# Nanobody variants against a putative transcriptional regulator from Corynebacterium

Target, a putative transcriptional regulator from Corynebacterium: MRNGDQQTTTRTTPTKRPSKPALLSDPQKLIETANLFKALDSSIRLHIIELLAQRDHFVYELVETLGSSQPLISQHLRVLRKASIVDCQRNGRLITYSLCCRDILKVINLAAVTCKKAKPN

Starting binder, a nanobody (both chains numbered sequentially): QVQLVETGGGSVQAGDSLTLSCAASERNVKILSIGWYRQVPGKEREPVAALASRNGITNYADSVEGRFTISRDNAKNTMYLRMSSLKPEDTAVYYCAALVRLSGGRVETYWGQGTQVTVSS

The two are predicted to dock like this:
């Protein structure tokens, strides 16, 4: 099996300090990482993240774009907020959501590339 | 392609009223959201008023609620912001924005170029 991330070497500089794998050395981090993936286990939540990557959105904009009910969208936003992926700001009755963890996009994009060969549509 | 043109800005005295207009191009597009934003130099653009296209519900920032009214004339494809009881703190560049669903399903925001409002005390 080829793992390019660890085997990409074009330099002769040795690295002599192996470190413990972060997940294996910290059971709390295993749990937190699993919960992060649970938050991403929804096509609607992935779509919300992509929309928020473009700019902040009002809740009703997410409702209109996704074609779901407001209670369902609000529930998805709560899941993302509890996972620290999004945050909300309130200015009067204007409630906007923003992507507060932009690194999540790297996780999502890698997952999309890693899992399947491309299908022409 | 949607083009948005703001008019109606200018210089006024505190306590005066001013109405901004935002005309959308005549293209047949599905507008999901229309809103007004403002920006003071050196600060982030902030939402002021929003009008949801589906149900006509309006929402306002606390700083303008009771003084500003957003409305839409569907026959003219034009959105308005009536600003009453203007304060020096309302001085900013005002932008209209539309969230539009394009053919193929993508959703994009179109911005006007902005119109200056200056309120002298």
């Amino acid at each position: 099996m080829r793992n390019g991330d660890q085997q990409t070497t074009t330099r002769t500089t040795p690295t002599k300090r192996p470190s413990k794998p972060a997940l294996l050395s910290d059971p709390q981090k295993l749990i937190e990482t699993a919960n992060l993936f649970k938050a991403l286990d929804s096509s609607i939540r992935l779509h919300i993240i992509e929309l928020l990557a473009q700019r902040d959105h009002f809740v009703y904009e997410l409702v209109e774009t996704l074609g779901s009910s407001q209670p369902l969208i609000s529930q998805h936003l709560r899941v993302l907020r509890k996972a620290s992926i999004v945050d909300c700001q309130r200015n009067g009755r204007l409630i906007t959501y923003s992507l507060c963890c932009r690194d999540i996009l790297k996780v999502i994009n890698l997952a999309a590339v890693t899992c399947k060969k491309a299908k022409p549509n | 392609q949607v083009q948005l043109v703001e008019t109606g800005g200018g210089s006024v005295q505190a306590g005066d009223s001013l109405t901004l207009s935002c005309a959308a191009s005549e293209r047949n597009v599905k507008i999901l959201s229309i809103g007004w934003y403002r920006q003071v130099p050196g600060k982030e653009r902030e939402p002021v008023a929003a009008l949801a296209s589906r149900n006509g519900i309006t929402n306002y920032a606390d700083s303008v609620e009771g003084r500003f009214t957003i409305s839409r004339d569907n026959a003219k494809n034009t959105m308005y912001l009536r600003m009453s009881s203007l304060k020096p703190e309302d001085t900013a560049v005002y932008y209209c924005a539309a969230l539009v669903r394009l053919s193929g399903g993508r959703v994009e925001t179109y911005w006007g170029q902005g119109t200056q409002v200056t309120v002298s005390s």

Nothing here was tested at the bench: the structures and the effects on binding all come from a model's predictions.

## CDR2 at Y60 and CDR3 at T65

The A52N variant showed reduced binding to the target in the predictions. A52 sits in the binder's CDR2, where its small side chain packed against the target's Y60. With N52 the model could not settle on a trustworthy placement, so the new contacts can't be read. Asparagine is larger and more polar than alanine, and may have suited that spot beside the tyrosine less well. The starting design remained the parent.

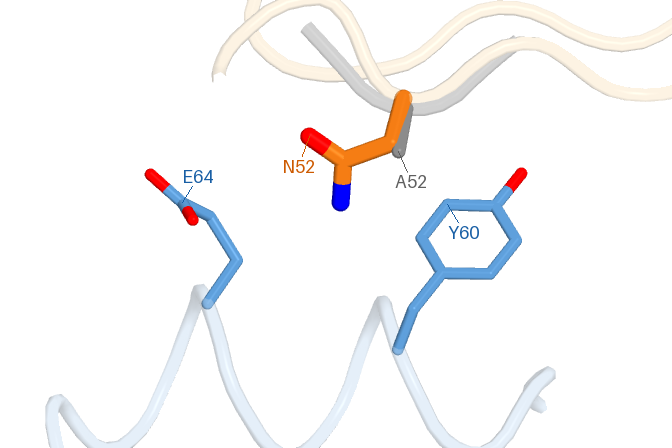
A52N in the binder, laid onto the earlier design's pose, near the target's Y60 and E64 (old side chain gray, new one orange, target residues blue). Throughout, dashed lines are the polar contacts of just the one model drawn; some don't hold up in repeat predictions, and the text doesn't count them.

The complex formed by the target and the binder bearing V107F was predicted to be looser than the parent's. V107 is in CDR3, and in the parent it rested against the target's T65. Again the model gave no dependable pose for the variant. Phenylalanine is much bulkier than valine, so a shortage of room is a plausible reason. The parent did not change.

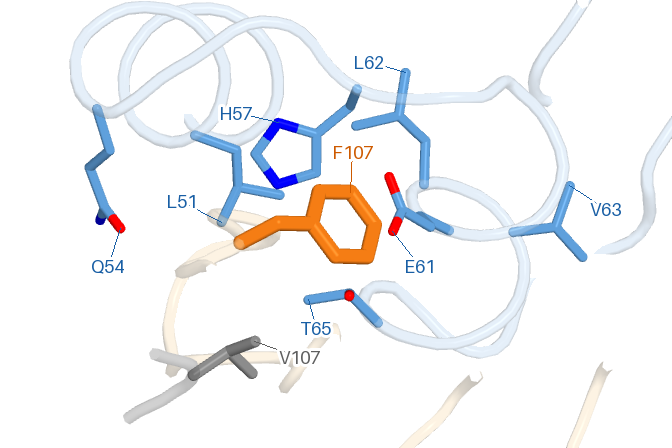
V107F in the binder, laid onto the earlier design's pose, with the target's L51, Q54, H57, E61, L62, V63 and T65.

## Around E64, and the tip of CDR3

One would expect the variant with L32I in CDR1 and R54K in CDR2 to bind the target more tightly than the parent. Both positions faced the target's E64. L32 packed on it, and I32 did the same; R54 packed on it and formed a salt bridge, and K54 kept both interactions. Each mutation preserved the character of the side chain, greasy at 32 and positively charged at 54. The listed contacts therefore don't explain the gain, and the pair can't be split into separate effects. This double mutant became the parent.

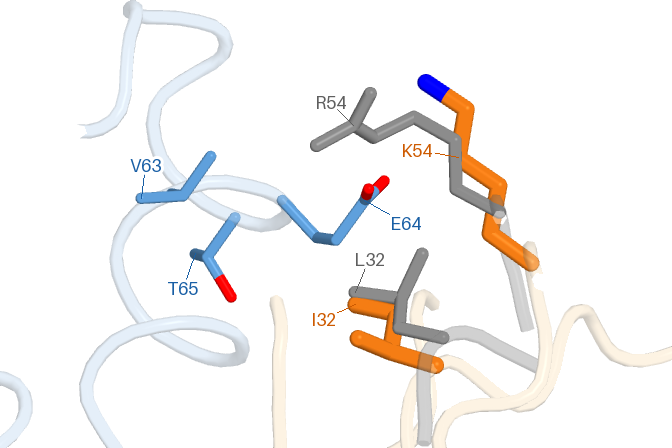
L32I and R54K in the binder, with the target's V63, E64 and T65.

By the model's reckoning, the G105L variant was a stronger binder than the parent. G105 lies in CDR3 and, having no side chain, made no lasting contact with the target. L105 packed against the target's H47 and L66. The likely reason is simple: leucine added a hydrophobic side chain where there had been none, and L66 is a hydrophobic partner for it. As the only mutation in this variant, G105L can take the credit for the predicted gain. It was carried forward into the new parent.

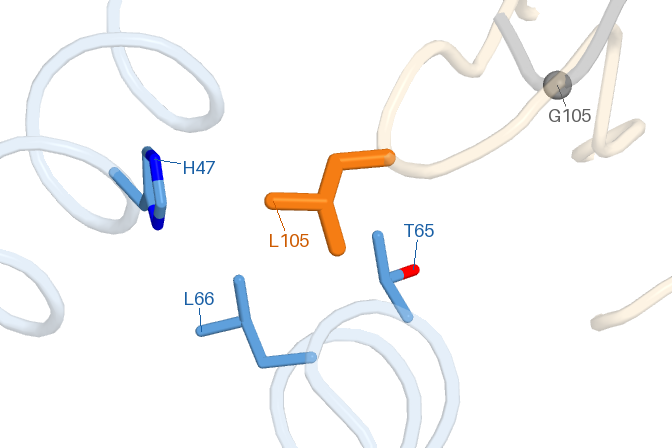
G105L in the binder, with the old binder laid onto the new pose, near the target's H47, T65 and L66.

On the predictions, I'd call K54R together with E108K neutral for binding the target. In the current parent, K54 packed on the target's E64 without a listed salt bridge; R54 packed there too and regained the bridge. E108, in CDR3, had only a marginal contact with the target's Q54, and K108 had no lasting one. Lysine and arginine are both positively charged, which may be why the exchange beside a glutamate mattered so little. The parent stayed as it was.

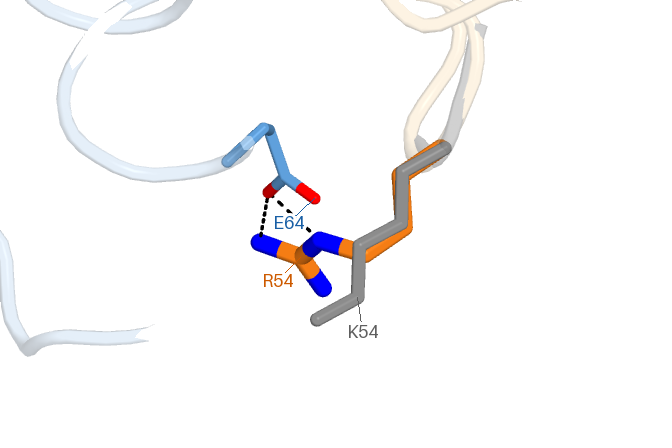
K54R in the binder, beside the target's E64.

## Position 32 and the E108 edge

The I32E variant's predicted affinity for the target decreased sharply. I32, in CDR1, packed on the target's E64 in the parent. The model found no reliable pose with E32. Glutamate would put a negative charge near another negative charge and remove a hydrophobic side chain, so repulsion is a reasonable inference. The parent was kept.

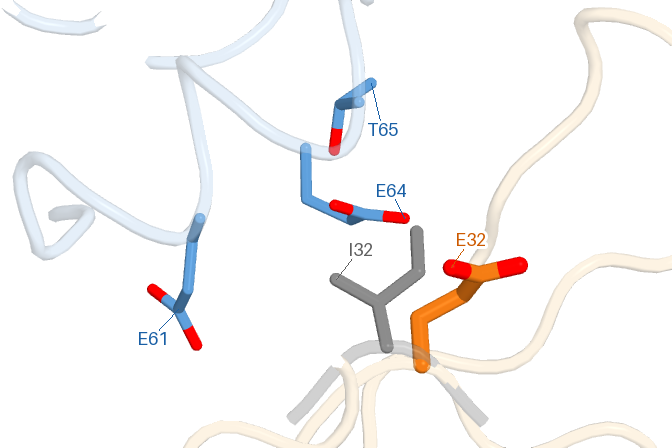
I32E in the binder, laid onto the earlier design's pose, with the target's E61, E64 and T65.

The variant with I32L and E108P showed much weaker predicted binding to the target. The first mutation put back the leucine of the starting design, which had packed on the target's E64 there; the second placed a proline in CDR3, where E108 had only grazed the target's Q54. Neither new residue could be placed with confidence. Proline restricts the backbone, so it may have disturbed the loop, but the two mutations came together and the loss can't be assigned to either. The parent was unchanged.

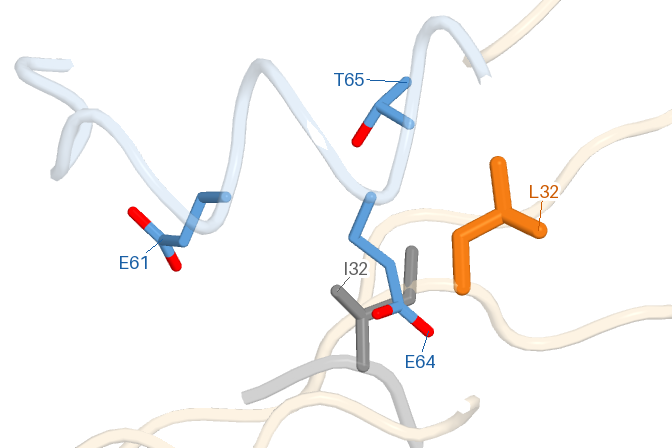
I32L in the binder, with the target's E61, E64 and T65.

The complex formed by the target and the binder bearing E108K was predicted to be no different in strength from the parent's. This was the CDR3 mutation seen earlier with K54R, now on its own. E108 had a marginal contact with the target's Q54, and so did K108. Reversing the charge seems to have cost little because the side chain was hardly engaged. The parent stayed in place.

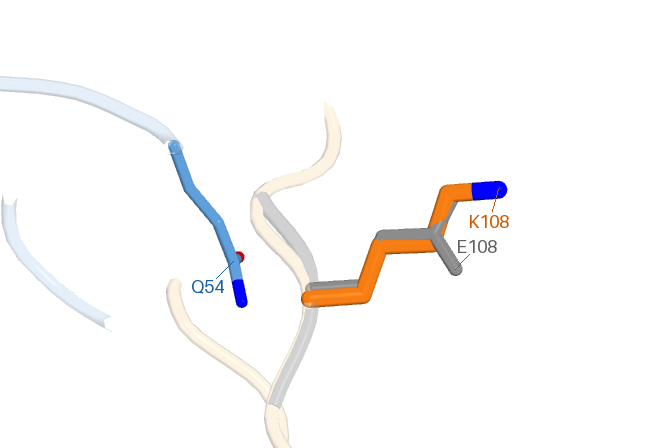
E108K in the binder, near the target's Q54.

## The middle of CDR2 and the body of CDR3

One would expect the variant with L51S in CDR2 and V107N in CDR3 to bind the target far more weakly than the parent. The binder's L51 had little contact with the target's Y60, and S51 had no more. V107 had packed on the target's T65, whereas N107 formed a hydrogen bond to it. Elsewhere, the binder's Y37 gained packing on F58, but R101 lost its hydrogen bond to the backbone of E64 and L105 lost its packing on L66. Both mutations replaced hydrophobic side chains with polar ones, which may have weakened the interface, though their shares are unknown. The parent was retained.

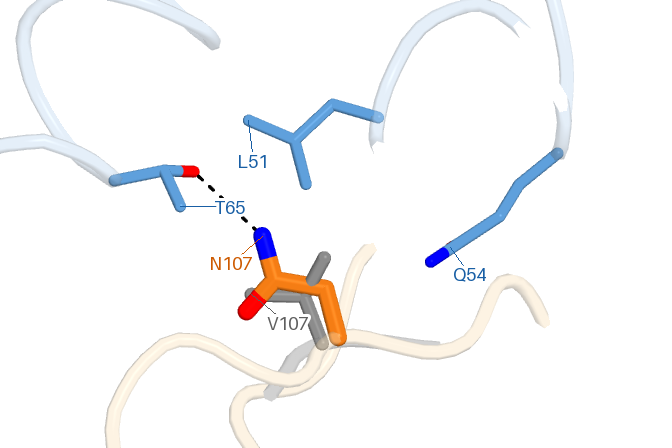
V107N in the binder, with the target's L51, Q54 and T65.

By the model's reckoning, the variant with A52N and I57E, both in CDR2, was as good a binder as the parent. A52 packed on the target's Y60, and this time N52 was placed with confidence and packed there too. Neither I57 nor E57 held a lasting contact with the target. Asparagine at 52 had looked worse in the starting design, so its effect may depend on the rest of the binder, or E57 may have offset it. The parent did not change.

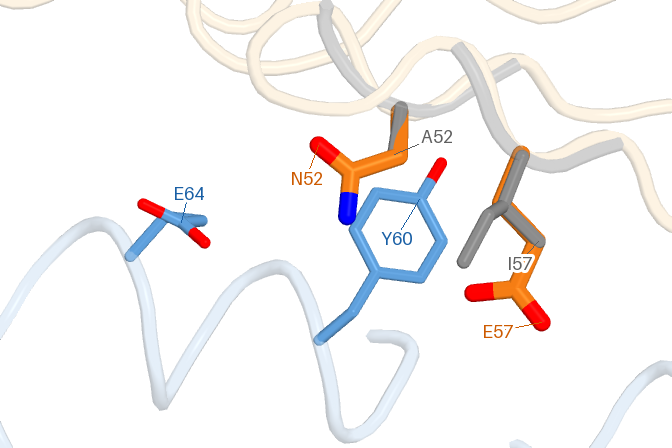
A52N and I57E in the binder, with the target's Y60 and E64.

On the predictions, I'd call L51W in CDR2 with L99Y in CDR3 a clear loser for binding the target. The binder's L51 had only a slight contact with the target's Y60, while L99 packed on E61. The model could not place W51 or Y99 dependably. Both newcomers are large aromatics, so crowding is a fair guess, but the variant doesn't show which one did the damage. The parent stayed.

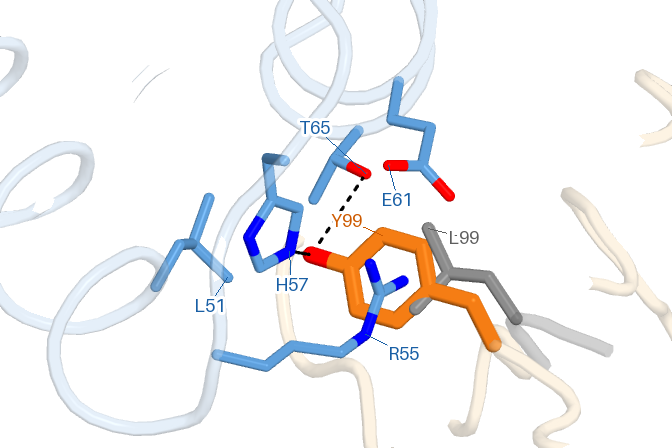
L99Y in the binder, with the target's L51, R55, H57, E61 and T65.

The R106N variant's predicted affinity for the target decreased. R106 is in CDR3 and made no lasting contact with the target; neither did N106. The mutation removed a positive charge, but the contacts give no reason for the loss. The parent was kept.

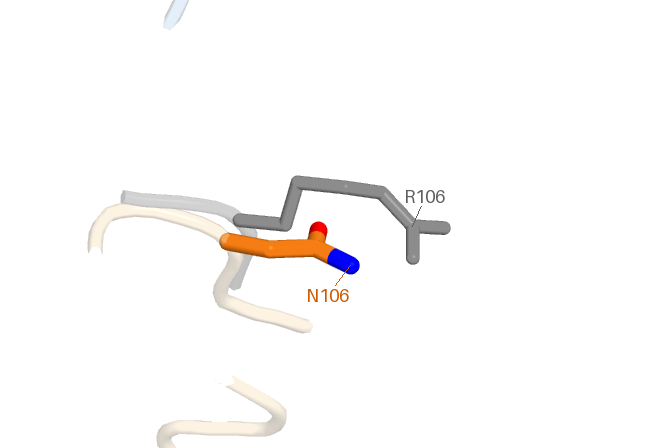
R106N in the binder, with no target residue close enough to be drawn.

The R101F variant showed much weaker predicted binding to the target. R101, in CDR3, used its side chain to hydrogen-bond to the backbone of the target's E64 and T65, and it also packed on T65. No trustworthy pose emerged for F101. A phenylalanine side chain cannot make those hydrogen bonds, which probably accounts for much of the loss. The parent was unchanged.

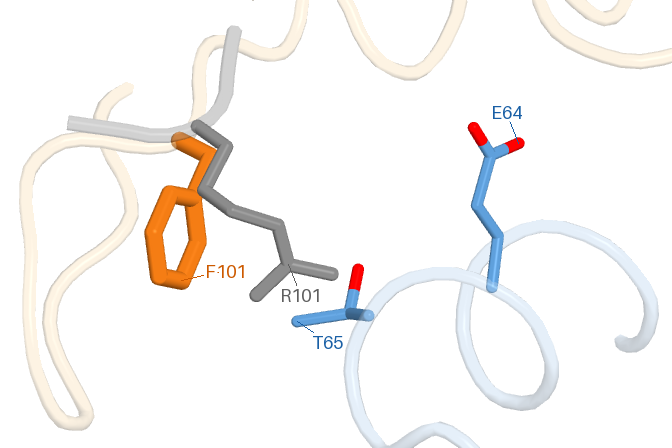
R101F in the binder, with the target's E64 and T65.

## The R93–L94 strand and the R55 corner

The complex formed by the target and the binder bearing N59T was predicted to be about as tight as the parent's. N59, at the end of CDR2, packed on the target's R93 and L94, and T59 did the same. The binder's Y60 lost its backbone hydrogen bond with R93, without a visible penalty. Threonine is also small and polar, which may explain why the swap was tolerated. The parent stayed as it was.

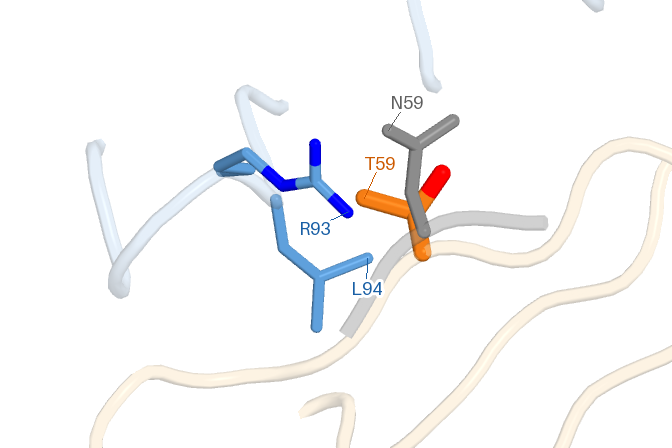
N59T in the binder, with the target's R93 and L94.

One would expect the variant with K54R in CDR2 and T109D in CDR3 to bind the target far more weakly than the parent. On paper the new contacts looked attractive: R54 formed a salt bridge with the target's E64, and D109 replaced T109's hydrogen bond to R55 with packing and a salt bridge. Meanwhile, S33 lost its hydrogen bond to the target's Y60, and L105 lost its packing on L66. Those losses may have contributed, but the contacts don't fully explain so large a drop, and neither mutation can be singled out. The parent was retained.

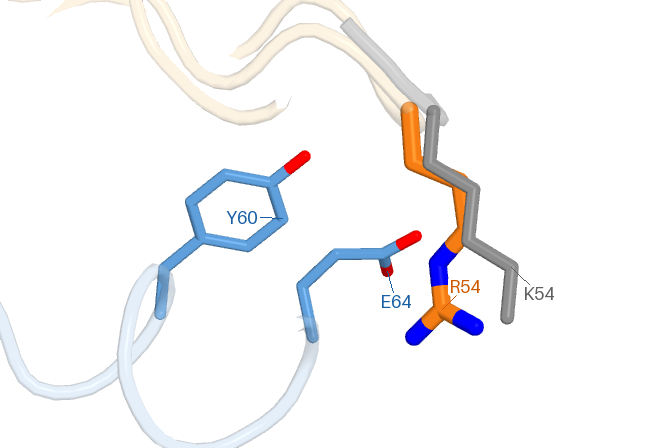
K54R in the binder, with the target's Y60 and E64.

## The CDR2 face toward F58 and Y60

By the model's reckoning, the variant with A50M and L51M, neighbours in CDR2, was a stronger binder than the parent. A50 had packed on the target's F58; M50 packed on both F58 and Y60. The binder's L51 had touched Y60 only lightly, and M51 made no lasting contact. K54 gained a backbone hydrogen bond to Y60 but lost its packing on E64, and S33 lost its hydrogen bond to Y60. The longer hydrophobic side chain at 50, covering two aromatic residues, is the likeliest source of the gain, though M51 was never tested apart from it. This variant became the parent.

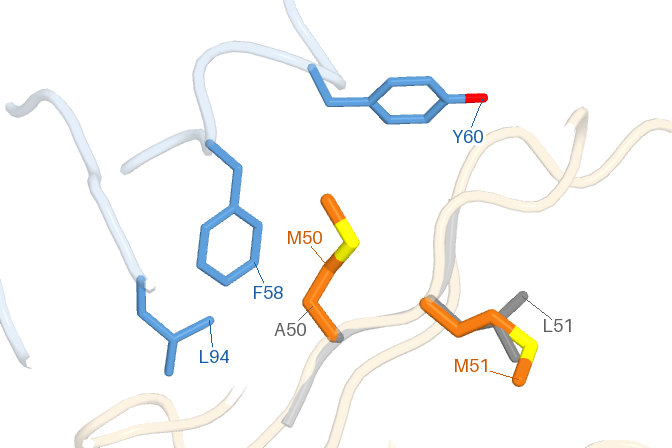
A50M and L51M in the binder, with the target's F58, Y60 and L94.

On the predictions, I'd call S53T with K54D, both in CDR2, a heavy loser for binding the target. S53 and T53 alike had only a faint contact with the target's Y60. K54 had made a backbone hydrogen bond to that tyrosine; D54 packed on it and hydrogen-bonded to it, but now held a negative charge close to the target's E64. The binder's own Y60 also lost its backbone hydrogen bond with R93. Repulsion between the two acids is the likely problem, with the caveat that S53T came along. The parent did not change.

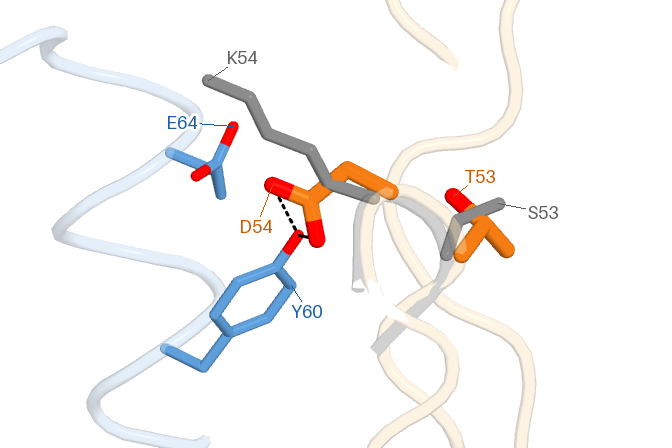
S53T and K54D in the binder, with the target's Y60 and E64.

The predicted affinity for the target of the variant with M50L in CDR2 and V107Q in CDR3 decreased sharply. L50 still packed on the target's F58 and Y60. Q107 exchanged V107's packing on T65 for hydrogen bonds to H57 and T65, a backbone hydrogen bond to Q54, and packing on the target's L51. L99 gained packing on R55, and L105 gained packing on E50 and a backbone hydrogen bond to Q54. Against that, K54 lost its backbone hydrogen bond to the target's Y60, N59 its packing on R93, and the binder's Y60 its backbone hydrogen bond with R93. The extra polar contacts in CDR3 may not have made up for what CDR2 and its surroundings lost. The parent stayed.

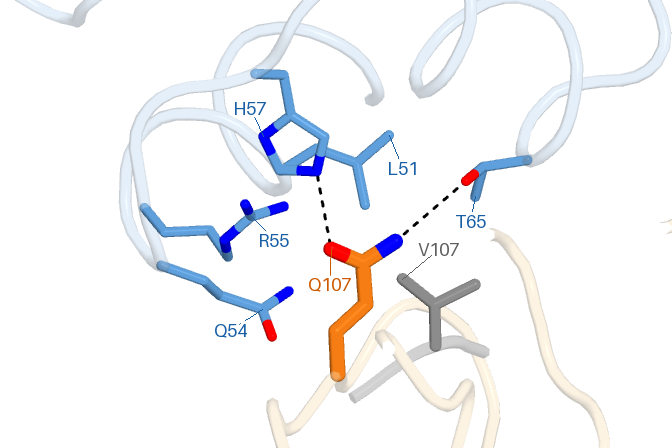
V107Q in the binder, with the target's L51, Q54, R55, H57 and T65.

## The final design

The best design overall was the A50M and L51M variant, which also carried L32I, R54K and G105L. It was predicted to bind far more strongly than the starting nanobody.

Final design: QVQLVETGGGSVQAGDSLTLSCAASERNVKIISIGWYRQVPGKEREPVAMMASKNGITNYADSVEGRFTISRDNAKNTMYLRMSSLKPEDTAVYYCAALVRLSGLRVETYWGQGTQVTVSS

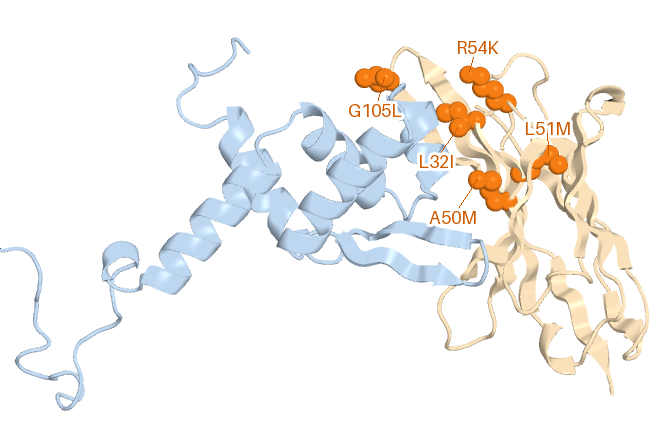
The whole final complex, target pale blue and binder pale orange, with the side chains that differ from the start as orange spheres.

## What this target wants from a binder

The predictions favor hydrophobic side chains at a few key places. Leucine at 105 has the clearest support, since it improved the design alone by reaching the target's H47 and L66. Methionine at 50 suits F58 and Y60, though it arrived with M51. At 107, valine against T65 outdid every replacement tried; only phenylalanine was tested alone there, while asparagine and glutamine came with other changes.

Near the target's E64, a positive side chain at 54 is favored. Lysine and arginine looked nearly interchangeable, while aspartate, tested with S53T, went with a large loss. Position 32 should stay hydrophobic and not acidic: glutamate alone was very costly. Isoleucine is the safe choice over leucine, although that preference was never isolated.

R101 should be kept for its side-chain hydrogen bonds to the backbone of E64 and T65. R106 is also worth keeping, for reasons the contacts don't reveal. L99 and T109 are best left alone, because the variants that changed them lost badly, if always with a second mutation.

There is more freedom at 59, where threonine did as well as asparagine, and at 108, where lysine did as well as glutamate. Proline at 108 remains a risk. Asparagine at 52 gave mixed results, so alanine is the cautious choice. Above all, a new hydrogen bond or salt bridge was no guarantee of a better prediction when contacts elsewhere were lost.